# Antibody substitutions at a helical surface of a TfoX N-terminal domain-containing protein

The binder, an antibody Fv, covered a largely helical surface of a TfoX N-terminal domain-containing protein, where acidic residues lay alongside aliphatic and tryptophan side chains. All structures and binding effects described here were computed, and none was measured.

Target sequence: MRMPRPTDSDKELFRDLVGDFAGASVKPMFANLGAFVNGNMFAGLLGDVIGVKLLDEEIREELRNAPGTVGFGPGEQPLREYVGLPTSWPRDELSDWLGVAFAQTSELPPKDPRKKKS

Starting Fv: VH: EVQLVQSGAEVKKPGESLKISCKGSGYTSTLRPDGWVRQMPGKGLEWMGDIFPFFGKTTYSEKFKVQVTISADKSISTAYLQWSSLKASDTAMYYCARANRDRVTFEPLGFQYWGQGTLVTVSS VL: DIVMTQTPLSLSVTPGQPASISCRSSQSLLNKKGKNSLHWYLQKPGQSPQLLIYKASNRFSGVPDRFSGSGSGTDFTLKISRVEAEDVGVYYCSQDLNKLVTFGQGTKVEIK

Folding the sequences together gives this model.
Amino acid sequence: MRMPRPTDSDKELFRDLVGDFAGASVKPMFANLGAFVNGNMFAGLLGDVIGVKLLDEEIREELRNAPGTVGFGPGEQPLREYVGLPTSWPRDELSDWLGVAFAQTSELPPKDPRKKKS
Amino acid sequence: EVQLVQSGAEVKKPGESLKISCKGSGYTSTLRPDGWVRQMPGKGLEWMGDIFPFFGKTTYSEKFKVQVTISADKSISTAYLQWSSLKASDTAMYYCARANRDRVTFEPLGFQYWGQGTLVTVSS
Amino acid sequence: DIVMTQTPLSLSVTPGQPASISCRSSQSLLNKKGKNSLHWYLQKPGQSPQLLIYKASNRFSGVPDRFSGSGSGTDFTLKISRVEAEDVGVYYCSQDLNKLVTFGQGTKVEIK
Repeated sequence: MRMPRPTDSDKELFRDLVGDFAGASVKPMFANLGAFVNGNMFAGLLGDVIGVKLLDEEIREELRNAPGTVGFGPGEQPLREYVGLPTSWPRDELSDWLGVAFAQTSELPPKDPRKKKS
Repeated sequence: EVQLVQSGAEVKKPGESLKISCKGSGYTSTLRPDGWVRQMPGKGLEWMGDIFPFFGKTTYSEKFKVQVTISADKSISTAYLQWSSLKASDTAMYYCARANRDRVTFEPLGFQYWGQGTLVTVSS
Repeated sequence: DIVMTQTPLSLSVTPGQPASISCRSSQSLLNKKGKNSLHWYLQKPGQSPQLLIYKASNRFSGVPDRFSGSGSGTDFTLKISRVEAEDVGVYYCSQDLNKLVTFGQGTKVEIK
């Protein structure tokens, strides 16, 4: 088994945190959850790890060097733009980093040509 | 409501140590630096340094880096300014201030919240 | 260190009249993203400083629209379109380019 399944508590936490960001949505992904804005993924839940997508390289590398962060992704290689945060972190820290990820990803063009380019 | 509440006024003698504090409330983000600003009597504002509590990273003004220690305890939302040996020339008002950063670009947005100030008087 | 120079250092203004304060930096304050790392503060008598303008031209929340900032690079201006009694105090510009902060020497604004 490559990843533990997320608990219902972790799923509820992720949904509650993402719910604070207007325009964000949560949907099933990687047998877990993904968070999207304008069709672009900015966060995910895999097991007991919340991945945040950070487009700014400098702050992404600073966060990777912080104690307790891990790689994030469904495979053996971590996704390059994501940093994994344990769900056991304080809620306000999780919310802050999700907010950064949301803000950076919100700047991207909408990503769903068949659905939203109209 | 965001508030920065500083420890009370201090009257000290030269050579004594001192640690003053700045406690934040009403704002939960840990991604904001806490800065310290000195104002000598009748003078302007001088930035002393700041700390980014989430990363534990301090930056000092060259003028102050050997004179004071800046620290934080993020678990209680408190920043500290500390002297090992006070001088009469340390008599001043000391403000803490919280900077904001743009979440997209991480550009500094200035000191948006300020404490009430801590008056430190050092005299023999 | 980036030196911030304010002019004038003191200003007496008739109520209802405009005021203008200049801030000049020893080097460009444009960052890599083309934004000016320049902010304006007011310290009213007996009070802590308060932010007025950030990134040269953006009013901070709750700041009246009679305050405006302009300029780029090395030359910046704070304008008060109609000075009121509550605007008395010392105005400071500051820069925070490259993680180091410096303040101008301040401009004292008084009502005459």

Residues are numbered sequentially along each chain. Each candidate was compared with the reference, the best design so far, which was initially the starting Fv.

## Heavy-chain F54V/F106T

F54V/F106T ranked far worse. Heavy-chain F54 in CDR-H2 had rested against target L63, W89, E93 and W97, and heavy-chain F106 in CDR-H3 against target I59 and V100. The candidate could not be placed reliably. Smaller side chains probably covered this mostly nonpolar surface poorly, although neither substitution was tested alone.

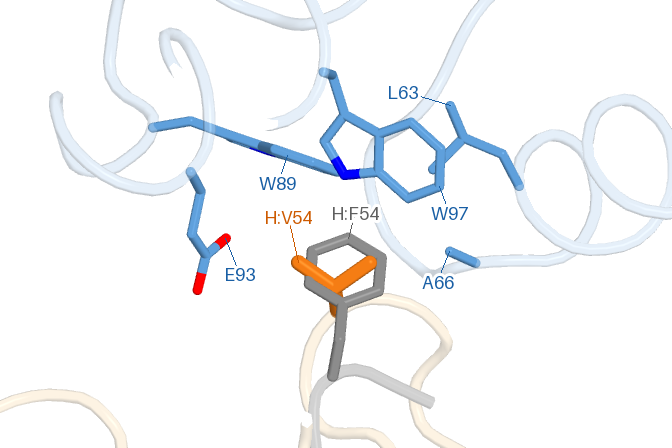
Heavy-chain F54V, with the old side chain gray, the new one orange, and target L63, A66, W89, E93 and W97 blue. Only one of the repeated predictions is pictured each time, with dashes for its possible hydrogen bonds; the text goes by what most predictions agree on, which may be fewer bonds.

## Heavy-chain Y27R/P33A

Predicted affinity rose with Y27R/P33A in CDR-H1, and both substitutions were carried forward. Heavy-chain Y27 had made no lasting contact, whereas R27 grazed target D92 and S95; heavy-chain position 33 stayed unengaged. Nearby, heavy-chain T30 settled against target D96 and W97, while heavy-chain S29 lost its hydrogen bond to target D96. A positive charge may have suited this acidic stretch, or removing proline may have relaxed the loop.

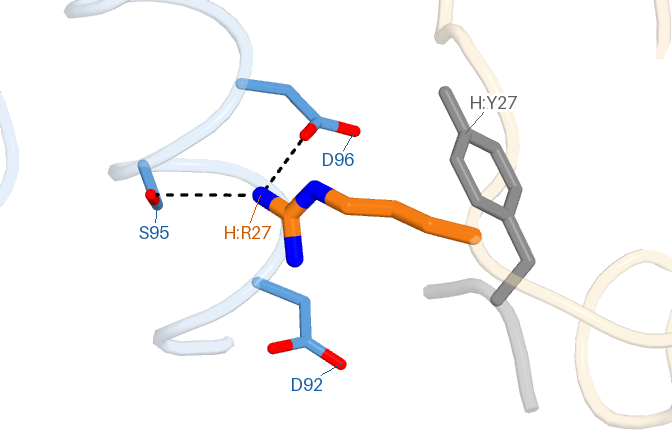
Heavy-chain Y27R with target D92, S95 and D96.

## Heavy-chain K57G

K57G was predicted to diminish binding greatly. This CDR-H2 lysine had formed a salt bridge with target E62, and glycine offered no contact in its place. Losing the charge pair was the likeliest cause, perhaps compounded by a more flexible backbone.

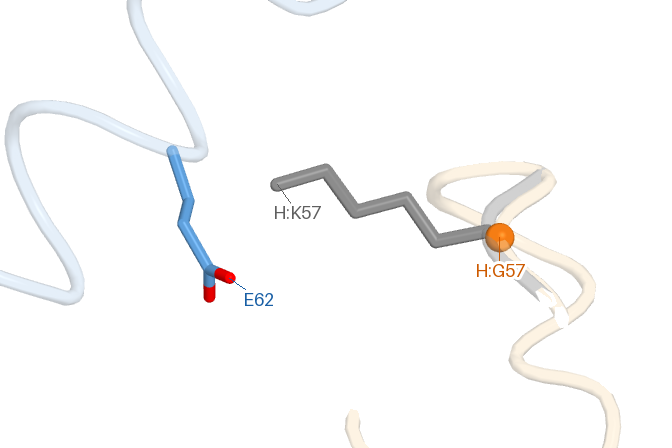
Heavy-chain K57G with target E62.

## Heavy-chain T30I/R101P

T30I/R101P came out behind in the prediction. In CDR-H1, isoleucine added target E93 to the threonine's contacts with D96 and W97. In CDR-H3, proline gave up a marginal contact with target E58, and heavy-chain R103 lost its backbone hydrogen bond to target Q104. Proline may have distorted that loop, but the two effects were not separated.

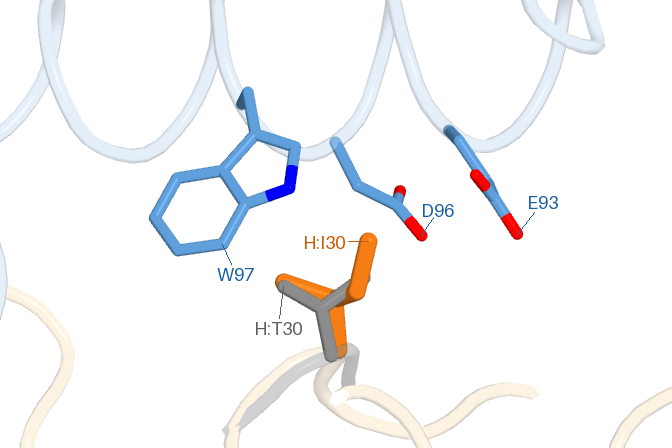
Heavy-chain T30I with target E93, D96 and W97.

## Heavy-chain R103Y

R103Y ranked better and became the reference. The CDR-H3 arginine had touched target G99 and hydrogen-bonded to the backbone of target D96. Tyrosine bonded to the D96 side chain and lay against both G99 and V100. Its ring plausibly fitted the space over the glycine while presenting a hydroxyl to the aspartate.

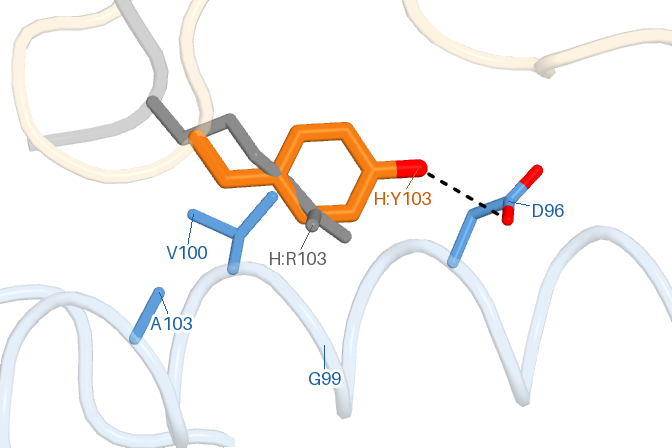
Heavy-chain R103Y with target D96, G99, V100 and A103.

## Heavy-chain N100S/Q112N

N100S/Q112N was predicted to boost binding, and both substitutions were kept. Neither CDR-H3 position steadily touched the target before or after, so direct contacts did not explain the gain. Elsewhere, heavy-chain F106 reached target W97 and heavy-chain T30 shifted its packing to target D92 and E93, suggesting an indirect effect on loop shape.

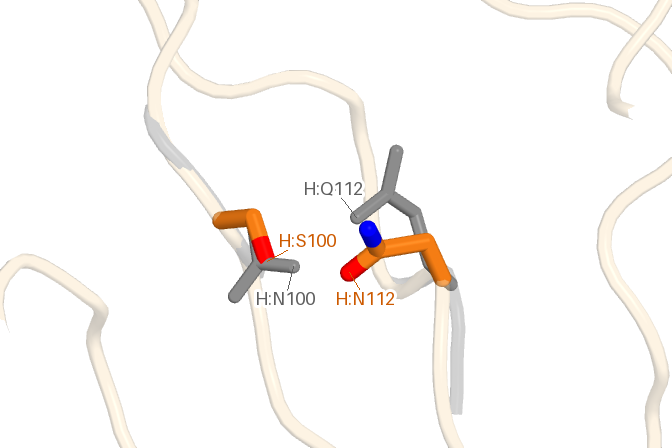
Heavy-chain N100S/Q112N, with no target residue near enough to be drawn.

## Heavy-chain Y103K

With Y103K, predicted affinity fell sharply. Lysine lost the hydrogen bond to target D96 and only skimmed G99, V100, A103 and Q104. Despite the acidic surroundings, a flexible, positive side chain was apparently no replacement for the ring and its hydroxyl.

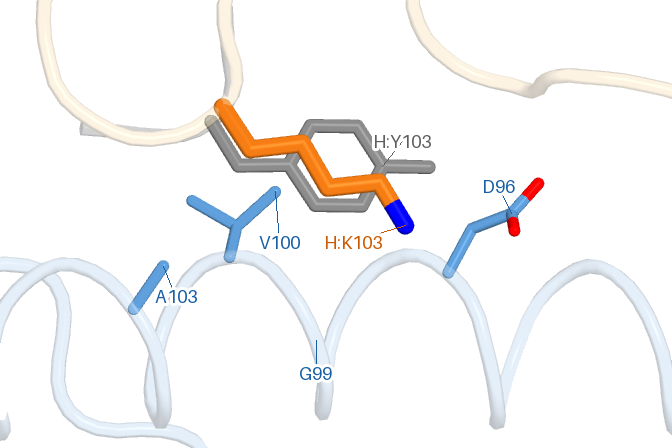
Heavy-chain Y103K with target D96, G99, V100 and A103.

## Heavy-chain S29N/F55I

S29N/F55I came out far behind in the prediction. Heavy-chain F55 in CDR-H2 had spanned target I59, E62, A66 and W97, of which isoleucine retained only E62. In CDR-H1, asparagine lost the serine's faint contact with target D96. Reduced nonpolar packing seemed the likelier cause, though it was not isolated.

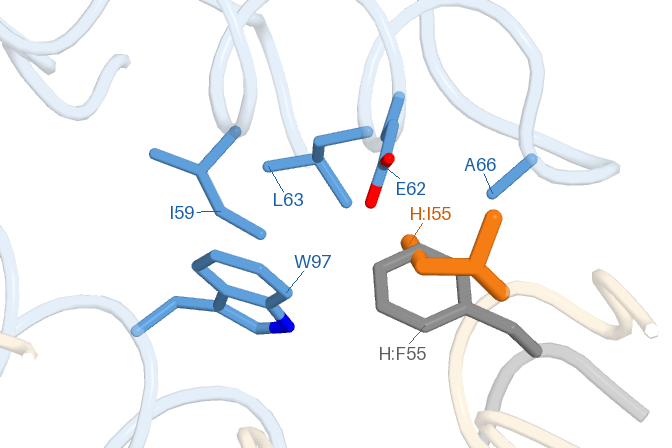
Heavy-chain F55I with target I59, E62, L63, A66 and W97.

## Heavy-chain F55I/Y103V

The F55I/Y103V candidate ranked far worse than the reference. Isoleucine reached only target A66, while valine brushed target A103 and lacked the tyrosine's bond to D96. These β-branched side chains probably could not match the reach of the rings they replaced.

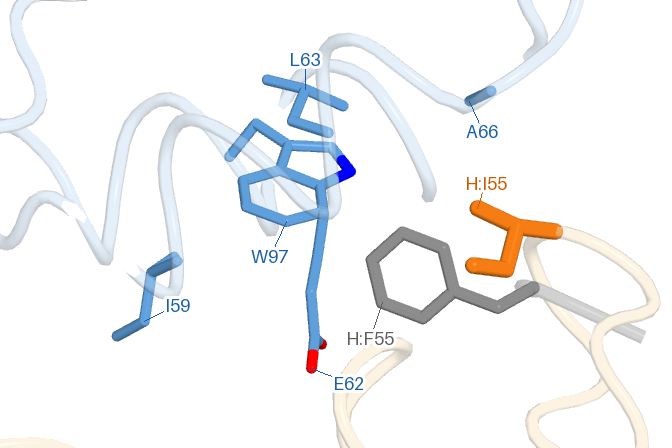
Heavy-chain F55I with target I59, E62, L63, A66 and W97.

## Heavy-chain T30K/F55Y

Predicted affinity fell steeply for T30K/F55Y, and no dependable binding geometry emerged. In the reference, heavy-chain T30 hydrogen-bonded to target D96 through both side chain and backbone. The longer lysine may have disrupted that arrangement, or the added hydroxyl at heavy-chain position 55 may have fitted poorly near target I59 and W97.

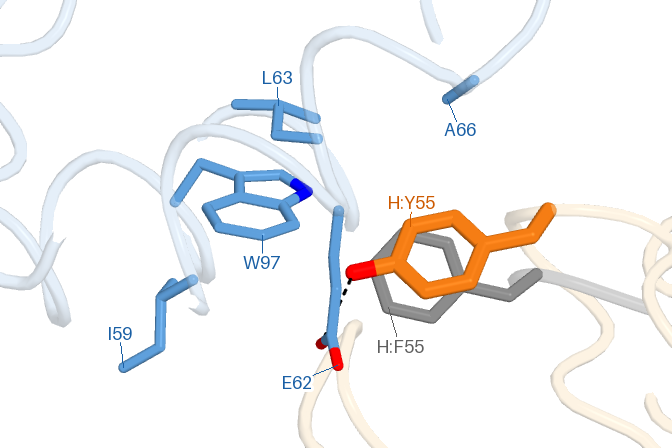
Heavy-chain F55Y with target I59, E62, L63, A66 and W97.

## Heavy-chain T30V/Y103K

T30V/Y103K was predicted to diminish binding substantially. Valine, shaped like threonine but lacking its hydroxyl, kept the backbone bond to target D96 and lost the side-chain bond. Lysine lay against target V100 and A103 without bonding to D96. Since Y103K alone had been very costly, the valine's share remained uncertain.

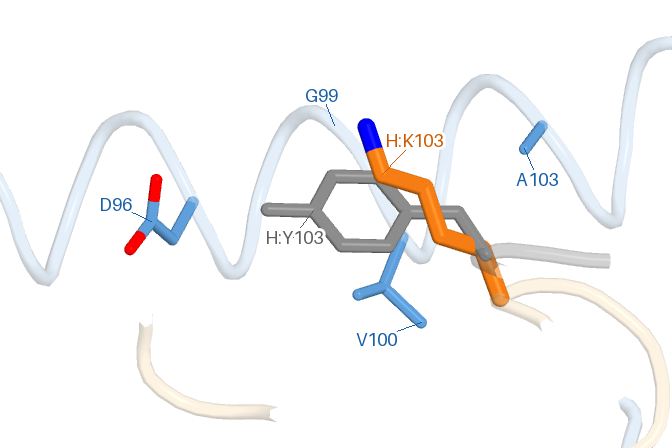
Heavy-chain Y103K with target D96, G99, V100 and A103.

## Heavy-chain R27Y/Y103K

R27Y/Y103K ranked far worse. Heavy-chain R27 formed a salt bridge with target D96 in the reference, and restoring tyrosine exchanged it for a hydrogen bond. The lysine made only glancing contacts around target G99 and V100, a deficit that might by itself have explained the result.

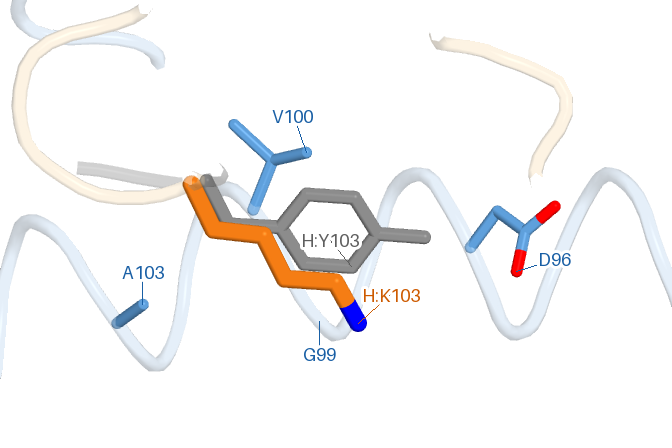
Heavy-chain Y103K with target D96, G99, V100 and A103.

## Heavy-chain T30H/F55K

In the prediction, T30H/F55K came out far behind, with a placement too uncertain for contacts to be read. Histidine may have been too bulky for the threonine's site at target D96, and lysine would have brought a charge to where phenylalanine had covered target I59 and W97.

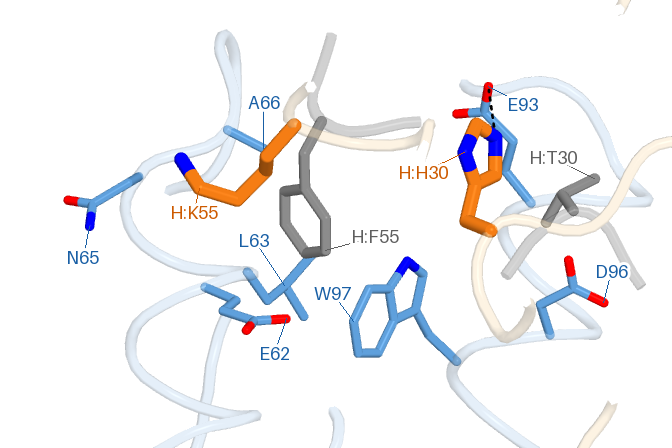
Heavy-chain T30H/F55K with target residues including E62, L63, D96 and W97.

## Heavy-chain L31R

L31R caused a large fall in predicted affinity. The CDR-H1 leucine had nestled against target D96 and W97, whereas the arginine candidate yielded no trustworthy complex. This position appeared to need compact nonpolar packing more than a charge partner for the aspartate.

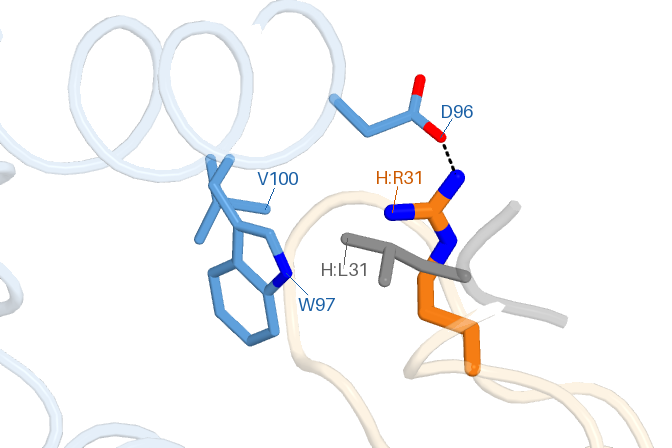
Heavy-chain L31R with target D96, W97 and V100.

## Heavy-chain R27Y/F54W

R27Y/F54W ranked worse. Tryptophan kept the phenylalanine's contacts and added target A66 and a hydrogen bond to target E93. However, the salt bridge from heavy-chain R27 to target D96 gave way to a hydrogen bond, and heavy-chain F106 left target W97 and V100. Either the lost charge or crowding by the larger ring could have outweighed the gains.

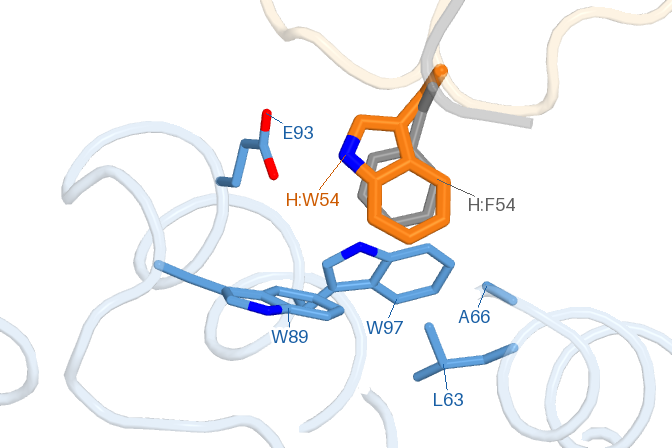
Heavy-chain F54W with target L63, A66, W89, E93 and W97.

## Heavy-chain S29H/Y103A

S29H/Y103A was predicted to diminish binding severely. Histidine met target D96 more fully than serine had, and heavy-chain R27 gained a salt bridge with target D92. Alanine, however, retained none of the tyrosine's contacts with target D96, G99 and V100, which was probably the greater effect.

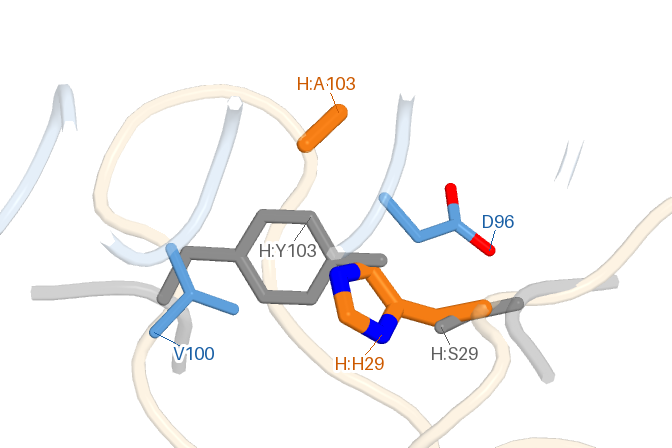
Heavy-chain S29H/Y103A with target D96 and V100, the old binder superimposed on the new pose.

## Heavy-chain T30E/F55M

T30E/F55M ranked far worse, and its position on the target was unresolved. Glutamate may have been repelled by target D92, E93 and D96, the threonine's partners. Methionine, although nonpolar, lacked the flat ring that had met target I59 and W97.

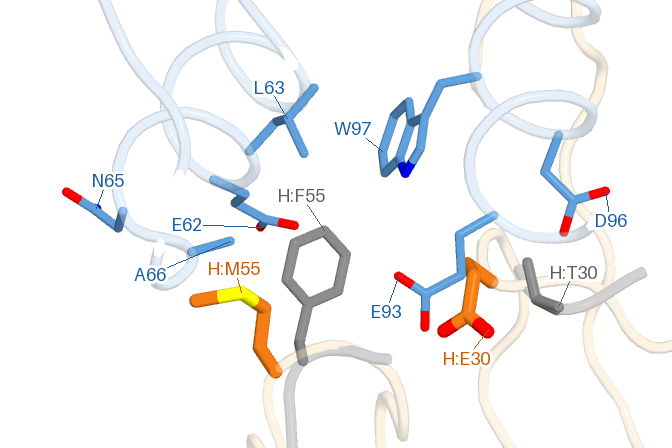
Heavy-chain T30E/F55M with target residues including E62, A66, E93, D96 and W97.

## The resulting design and the target's preferences

The best design carried heavy-chain Y27R/P33A/N100S/R103Y/Q112N. It ranked far better than the starting Fv, and its interface was predicted with confidence.

Final Fv: VH: EVQLVQSGAEVKKPGESLKISCKGSGRTSTLRADGWVRQMPGKGLEWMGDIFPFFGKTTYSEKFKVQVTISADKSISTAYLQWSSLKASDTAMYYCARASRDYVTFEPLGFNYWGQGTLVTVSS VL: DIVMTQTPLSLSVTPGQPASISCRSSQSLLNKKGKNSLHWYLQKPGQSPQLLIYKASNRFSGVPDRFSGSGSGTDFTLKISRVEAEDVGVYYCSQDLNKLVTFGQGTKVEIK

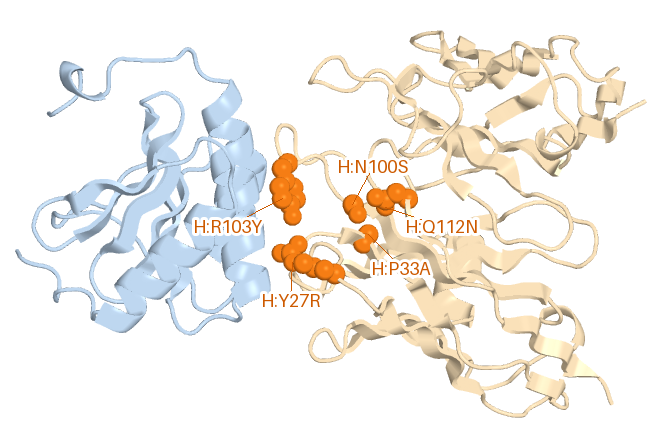
The whole final complex, with the target pale blue, the binder pale orange and side chains that differ from the start as orange spheres.

The predictions favored a nonpolar cluster around target W97, formed by heavy-chain L31, F54, F55 and F106. They also favored tyrosine at heavy-chain position 103, which covered target G99 and V100 and joined heavy-chain R27 and T30 in polar bonds to target D96. Beside it, heavy-chain V104 engaged target A103, Q104 and E107.

Lysines complemented the surrounding acids. Heavy-chain K57 and framework K74 paired with target E62 and E93, and light-chain K32 and K33 with target E58 and D56, respectively, although only K57 was tested.

Single substitutions argued against removing that lysine, or putting arginine at heavy-chain position 31 or lysine at 103. Every candidate that altered heavy-chain T30, F54, F55 or F106 also came out behind, though always with a second substitution. Overall, the predictions favored aromatic rings over the nonpolar patch, hydroxyl groups beside target D96, and positive charges only where they displaced no close packing.